A tryptophan just ahead of the two active-site cysteines is the landmark of this site on thioredoxin from Staphylococcus haemolyticus. The binder is a nanobody (VHH), numbered sequentially along its chain and not by an antibody scheme. All structures and binding effects here are predictions from modelled interfaces, and none is measured.

Target sequence: MAIVKVTDSNFDENIQSGVKLVDFWATWCGPCKMIAPVLEELAGDYDGKADILKLDVDENPSTAAKFEVMSIPTLIVFKDGEPVDKVVGFQPKENLAEVLDKHL

Starting nanobody: EVQVVESGGGLVQPGGSLRLSCAASGFTFNSDRVILGWYRQAPGNQHERVAIILPDGSTHYPDSVKGRFTISRDNAKNTGYLQMNSLKSEDTAVYYCATGYLNDYTVEIDYWGQGTQVTVSS

Predicted structure:
């Protein structure tokens, strides 16, 4: 299951419905690289329940600014277009699963 | 209180060079954890990163400036620098120095300067 890349131009469209976990990251960010395999596993486990998205904050500064992302990685859960939860920094899969489960 | 102040901006012809400085006060650069970045903002746009230097000395640049811009810092002087060579008109922007911290779980940007104008025009 592939994590979907989103951009400033299509972000709103991609979070309009359902449960979305958006990974705000950058290519030079060590902790962001550490969480990437965790998110790949999570995407597989939540197929049909939630979508895992990623947004590069260097390439998409408008969306990062809109949600006041000051630290990376930052993971924001959107439900039907509204931010409902936020996790800052690296987390093990079990913690991210707990966060997603609250909103399913 | 923590402050970062940029200087060295100005008007330059295409192909020219400028060196920006970022003076920090209110804290010291801690080589174990302090990150330093340069960002720019053209009118009507959001900030975009043009350089970052990590505590281990590694540097990173977007493709738009790679090979032309070089970030450095002098921890003894609490000062960072951005050397900008082969400037193009699209480099015209307000340039901001930003600093923050790297820890095991995150990279944070906490402090921003007021900016210095760079204008590349023939």
């Amino acid at each position: 299951m592939a994590i979907v890349k989103v951009t400033d131009s299509n972000f709103d469209e991609n979070i309009q419905s359902g449960v979305k976990l958006v990974d705000f990251w950058a290519t030079w960010c060590g902790p962001c690289k550490m969480i990437a395999p965790v998110l790949e596993e999570l995407a597989g486990d939540y197929d049909g329940k939630a979508d895992i998205l990623k947004l590069d904050v260097d390439e998409n500064p408008s969306t990062a600014a809109k949600f006041e992302v000051m630290s990376i990685p930052t993971l924001i859960v959107f439900k039907d277009g509204e931010p409902v939860d936020k996790v800052v920094g690296f987390q093990p899969k079990e913690n991210l699963a707990e966060v997603l489960d609250k909103h399913l | 209180e923590v402050q970062v102040v940029e200087s060295g901006g100005g008007l330059v012809q295409p192909g020219g060079s400028l060196r920006l400085s970022c003076a920090a006060s209110g804290f010291t650069f801690n080589s174990d954890r302090v990150i330093l970045g340069w960002y720019r903002q053209a009118p009507g746009n959001q900030h975009e990163r043009v350089a970052i230097i990590l505590p281990d000395g590694s540097t990173h640049y977007p493709d738009s400036v790679k090979g032309r811009f070089t970030i450095s810092r002098d921890n003894a002087k609490n000062t960072g620098y951005l050397q900008m060579n082969s400037l193009k008109s699209e480099d015209t922007a307000v340039y901001y120095c930003a600093t923050g911290y790297l820890n095991d779980y995150t990279v944070e940007i906490d402090y921003w300067g007021q900016g210095t104008q760079v204008t590349v025009s023939s």

In the starting model, that tryptophan, target W28, touches binder R49, I52, H60 and V107, and R49 forms a salt bridge with target D58. The binder's CDR3 makes backbone hydrogen bonds with target M70, I72 and F90. Each step puts one mutation into the incumbent, the best design so far.

## Step 1: V107Q

Binder V107, in CDR3, rests against target W28 and C29 and shares a backbone hydrogen bond with I72. Engineered into the incumbent, V107Q is predicted to loosen binding greatly. The variant cannot be placed on the target with confidence, so its contacts are unknown. A longer, polar side chain probably suits this nonpolar spot poorly, and valine stays.

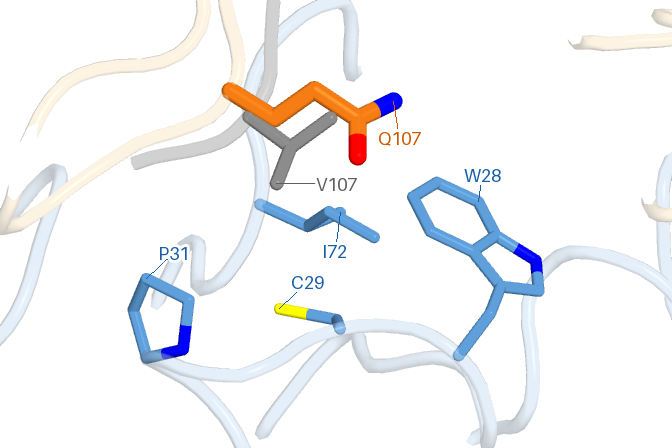
V107Q beside target W28, C29, P31 and I72, with the old side chain gray, the new one orange and target residues blue. Only one of the repeated predictions is pictured each time, with dashes for its possible hydrogen bonds; some don't hold up in repeat predictions, and the text doesn't count them.

## Step 2: I109V

I109V shortens a CDR3 residue whose backbone pairs with that of target M70. The variant complex is predicted to hold about as tightly as the incumbent, which stays. V109 makes a backbone hydrogen bond to target S71, binder Y39 picks up M70, and binder T106 leaves target V88. These shifts may offset one another.

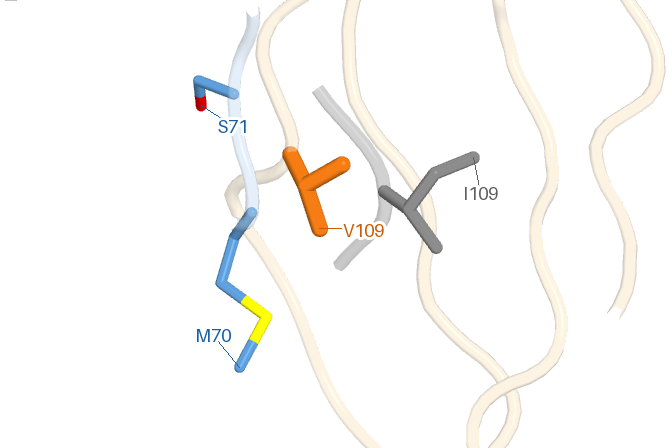
I109V with target M70 and S71.

## Step 3: Y105L

Binder Y105, in CDR3, lies against target F90, and their backbones form a hydrogen bond. Y105L is predicted to preserve affinity and is not adopted. Leucine keeps both interactions, while binder E108 gains a hydrogen bond to target S71. The tyrosine ring and hydroxyl appear dispensable.

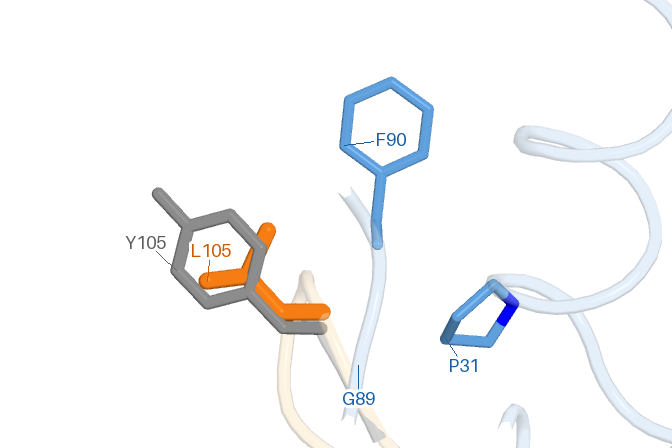
Y105L with target P31, G89 and F90.

## Step 4: Y105I

Y105I puts a beta-branched side chain in place of the same tyrosine against target F90. In the model, this variant engages the target about as strongly as the incumbent, so tyrosine stays. Both F90 interactions survive, and binder E48, L54 and W112 gain contacts with target P61, W28 and M70, respectively, without evident benefit. Backbone pairing plus some hydrophobic surface may be enough here.

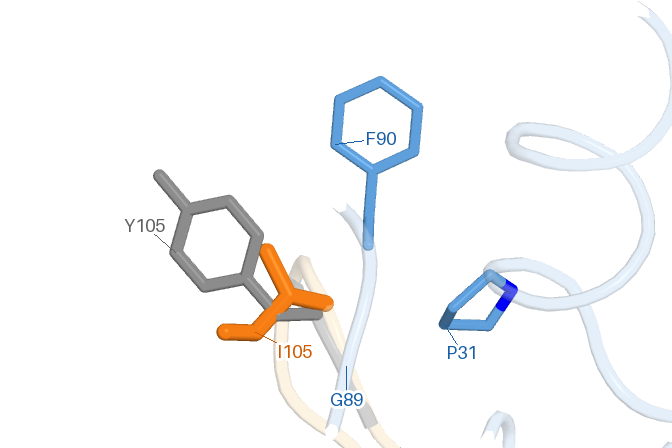
Y105I with target P31, G89 and F90.

## Step 5: E108Y

Binder E108, in CDR3, only grazes target M70 and S71. E108Y gives a binder predicted to be on par with the incumbent, and it is not kept. The tyrosine settles against S71 and binder L54 reaches target W28, while binder T106 trades its contact with target V88 for a hydrogen bond to the I72 backbone. The rearrangement seems to bring no net gain.

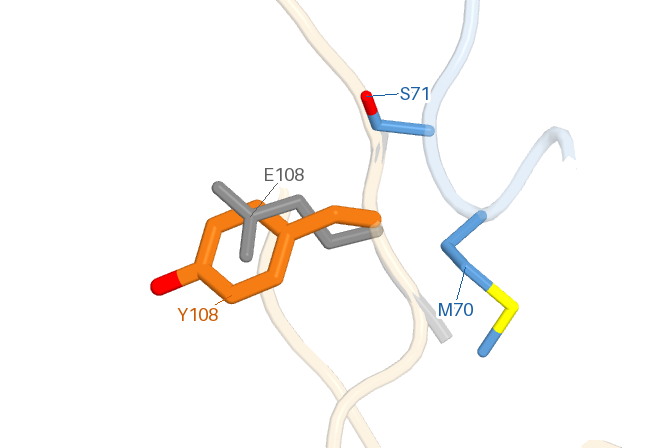
E108Y with target M70 and S71.

## Step 6: I109F

I109F places an aromatic ring on the CDR3 residue that pairs with the backbone of target M70. In the incumbent, this mutation loosens predicted binding and is dropped. No reliable bound arrangement emerges. Since the smaller valine is tolerated, the ring may be too bulky to let the backbone lie close to the target.

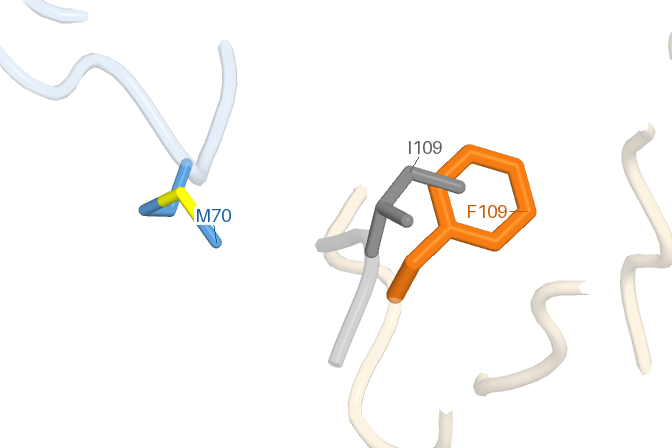
I109F with target M70.

## Step 7: T106V

Binder T106, in CDR3, touches target V88, and T106V swaps its hydroxyl for a methyl group. The resulting complex is predicted to be tighter, and the variant becomes the incumbent. V106 sits against target G89, while binder E48, L54 and W112 meet target P61, W28 and M70. Those three contacts also appear with the neutral Y105I, so the likelier cause is local: a nonpolar side chain of similar shape may fit this surface better.

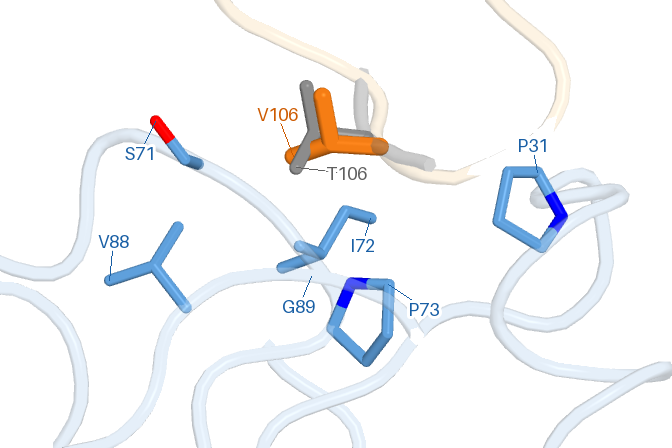
T106V with target P31, S71, I72, P73, V88 and G89.

## Step 8: V107F

In the new incumbent, binder V107 touches target W28 and keeps its backbone bond to I72. V107F is predicted to lower affinity sharply and is discarded. The modelling yields no dependable complex. Phenylalanine is hydrophobic yet fares poorly like glutamine, which suggests that space is limited here.

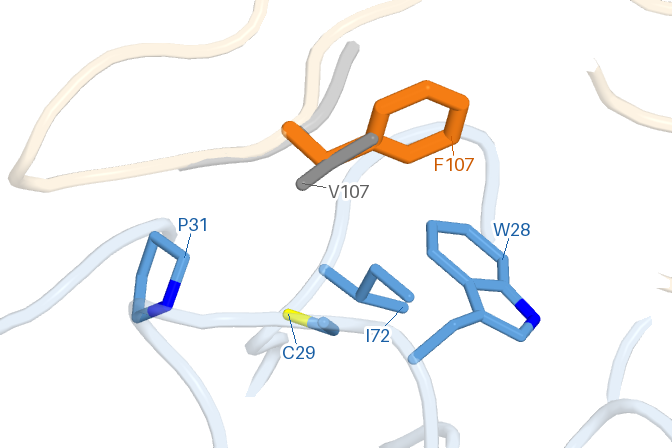
V107F with target W28, C29, P31 and I72.

## Step 9: D110E

D110E lengthens an acidic CDR3 residue that has no consistent contact with the target. The variant is expected to engage about as strongly as the incumbent and is not carried forward. Glutamate finds no lasting partner either, which probably explains the indifference. Elsewhere, binder V106 gains target S71 and binder L54 loses target W28.

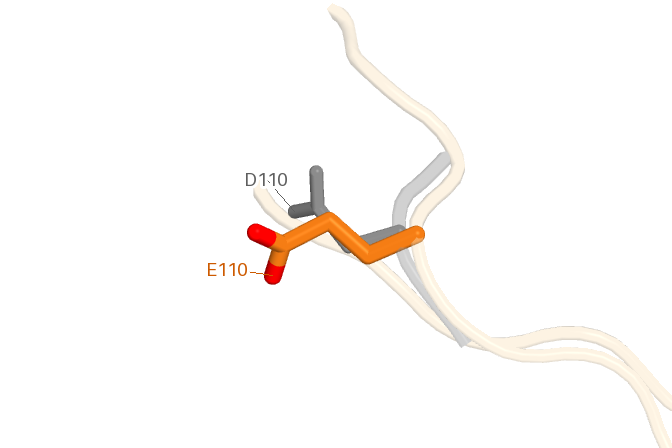
D110E, with no target residue near enough to be drawn.

## Step 10: H60K

Binder H60, in CDR2, leans on target W28. With H60K, the prediction is a far looser binder than the incumbent, so the mutation is set aside. There is no trustworthy structure to inspect. A flexible, charged lysine is plausibly a poor substitute for a flat ring beside the tryptophan's indole.

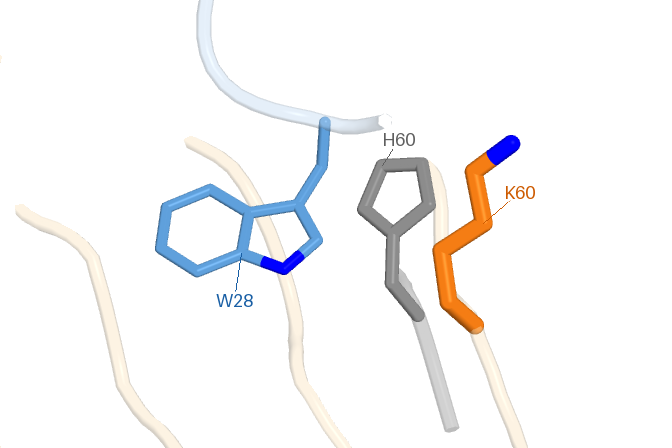
H60K with target W28.

## Step 11: E108Y

E108Y returns, now alongside T106V, with the binder's glutamate still only brushing target M70 and S71. Built into this incumbent, the mutation is predicted to loosen binding and is rejected. Tyrosine again contacts S71, as does binder V106, while binder L54 loses target W28. In step 5, T106 gains a hydrogen bond that valine may be unable to replace, though the contacts do not settle the cause. A mutation that is neutral in one background can carry a cost in another.

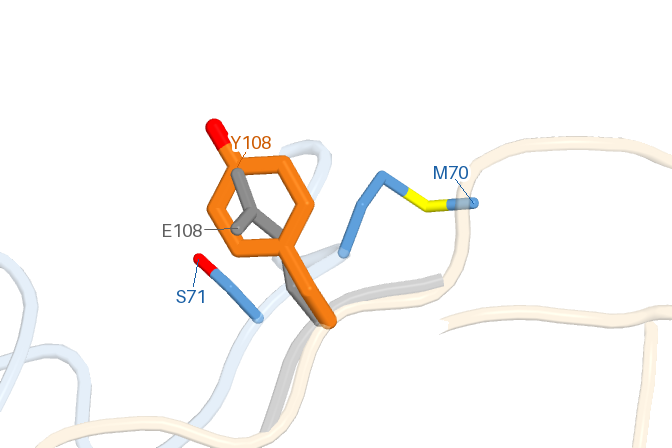
E108Y in the T106V background, with target M70 and S71.

## Step 12: V107H

V107H brings a polar ring to the CDR3 position that touches target W28 and bonds to the I72 backbone. The complex is predicted to be far less tight than the incumbent's, and valine remains. The variant has no convincing placement on the target. Glutamine, phenylalanine and histidine differ in chemistry, but all are larger than valine and lack its beta branch, so size and shape are the likely constraints.

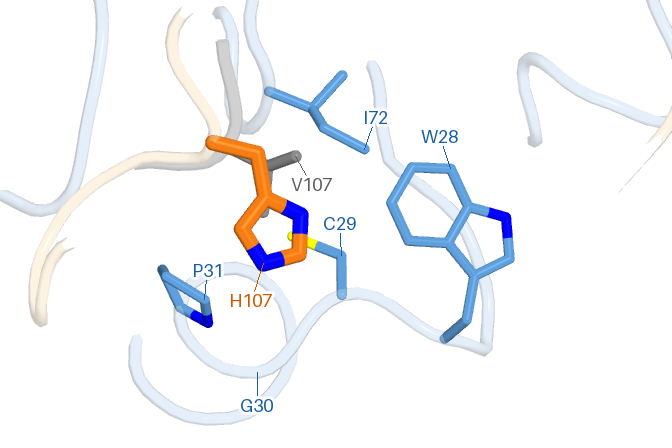
V107H with target W28, C29, G30, P31 and I72.

## Step 13: H60W

H60W enlarges the CDR2 ring that lies against target W28. The variant is predicted to enhance affinity and becomes the incumbent, retaining T106V. W60 keeps the W28 contact, extends to target D58 and forms a hydrogen bond with target T27. Binder Q46 also takes over from E48 at target P61. Taken with the lysine result, this suggests that the site favors a broad aromatic surface that can also make a hydrogen bond.

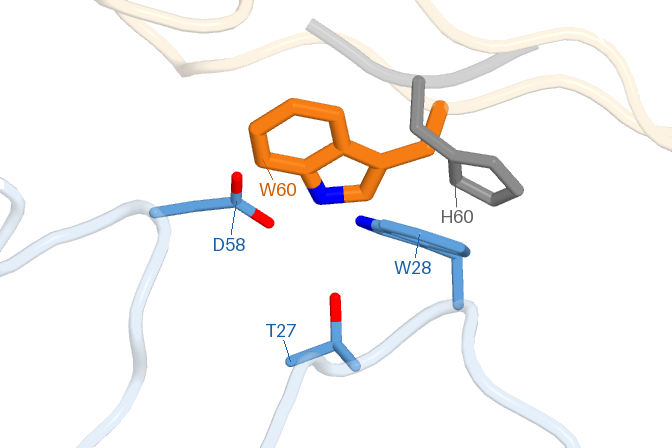
H60W with target T27, W28 and D58.

## Step 14: D104T

Binder D104, in CDR3, makes only glancing contact with target P31 and M34. The D104T variant is modelled as engaging about as strongly as the incumbent and is not retained. Threonine rests on M34, but binder Q46 and E108 lose contacts with target A65 and S71. The local gain may be too small to matter, or may be cancelled by those losses.

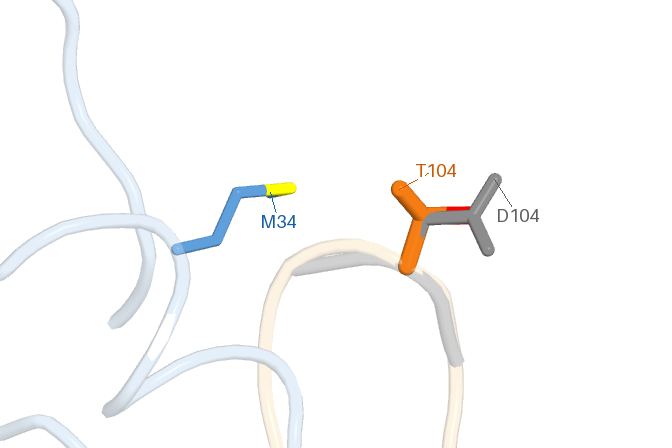
D104T with target M34.

## Step 15: I52L

Binder I52, in CDR2, presses against target W28, and I52L moves its branch point without changing its size. The predicted result is a looser binder, so isoleucine stays. Leucine still touches W28, and the only contact lost is between binder Q46 and target A65. That explains little, but isoleucine's shape may match the indole more closely.

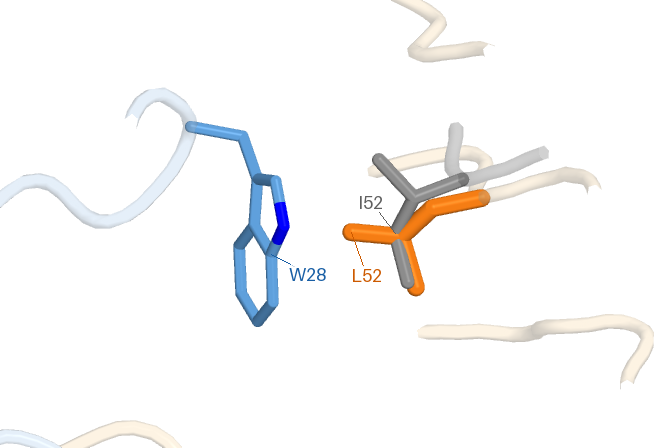
I52L with target W28.

## Step 16: I52W

I52W puts a much larger side chain at the same CDR2 contact with target W28. Introduced into the incumbent, it is predicted to weaken binding severely and is dropped. The bound arrangement is too uncertain to read. A second indole probably crowds the space near binder W60, and together with the leucine result this points to a need for a close fit.

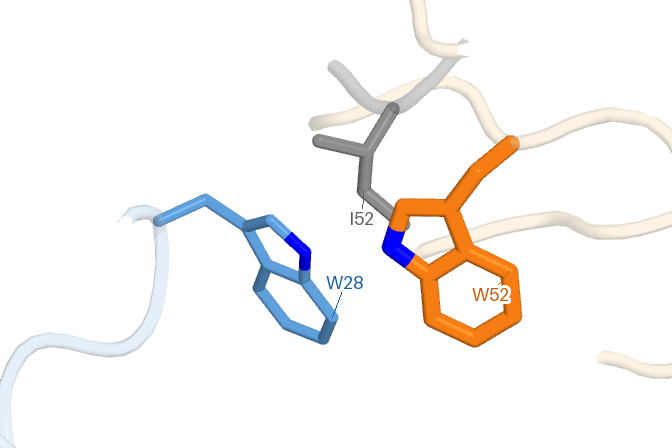
I52W with target W28.

## Step 17: E108R

In the current incumbent, binder E108 lies against target S71, and E108R reverses its charge. The variant complex is predicted to be slightly tighter, and the mutation is kept. Arginine also rests on S71, with no new salt bridge, while binder Q46 loses target A65. The contacts do not account for the small gain, which might reflect the longer side chain or the change in charge.

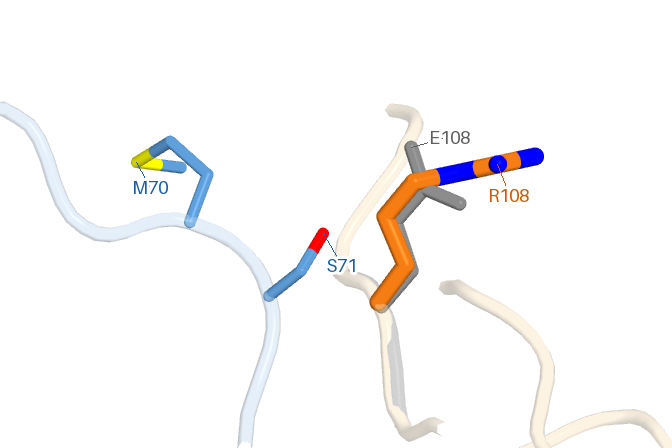
E108R with target M70 and S71.

## The resulting design

The best design overall carries T106V, H60W and E108R. Its predicted binding is far better than that of the starting nanobody, although confidence in the modelled interface is only moderate.

Final nanobody: EVQVVESGGGLVQPGGSLRLSCAASGFTFNSDRVILGWYRQAPGNQHERVAIILPDGSTWYPDSVKGRFTISRDNAKNTGYLQMNSLKSEDTAVYYCATGYLNDYVVRIDYWGQGTQVTVSS

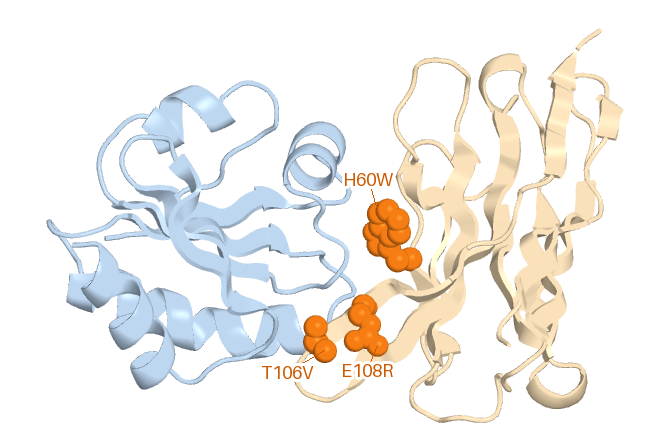
The whole final complex, with the target pale blue, the binder pale orange and the side chains changed by T106V, H60W and E108R as orange spheres.

## What this target wants

The predictions favor a binder that surrounds target W28 with closely fitting side chains, here R49, I52, W60 and V107. Binder position 60 does best with tryptophan, which also reaches target T27 and D58. Positions 52 and 107 favor their beta-branched hydrophobic residues, isoleucine and valine, over every replacement tried. Framework R49 bridges to target D58 and framework W112 touches target M70, but neither is tested by mutation.

The other part of the interface is the CDR3 backbone, with binder positions 105, 107 and 109 bonded to target F90, I72 and M70. Along this stretch, the models prefer valine to threonine at 106, next to target G89, and slightly prefer arginine to glutamate at 108. They accept tyrosine, leucine or isoleucine at 105 and either isoleucine or valine at 109. The single mutations tried at 104 and 110 make little difference.

The predictions argue most strongly against larger residues at binder position 107, lysine at 60 and tryptophan at 52. They also disfavor leucine at 52, phenylalanine at 109 and, once 106 is valine, tyrosine at 108.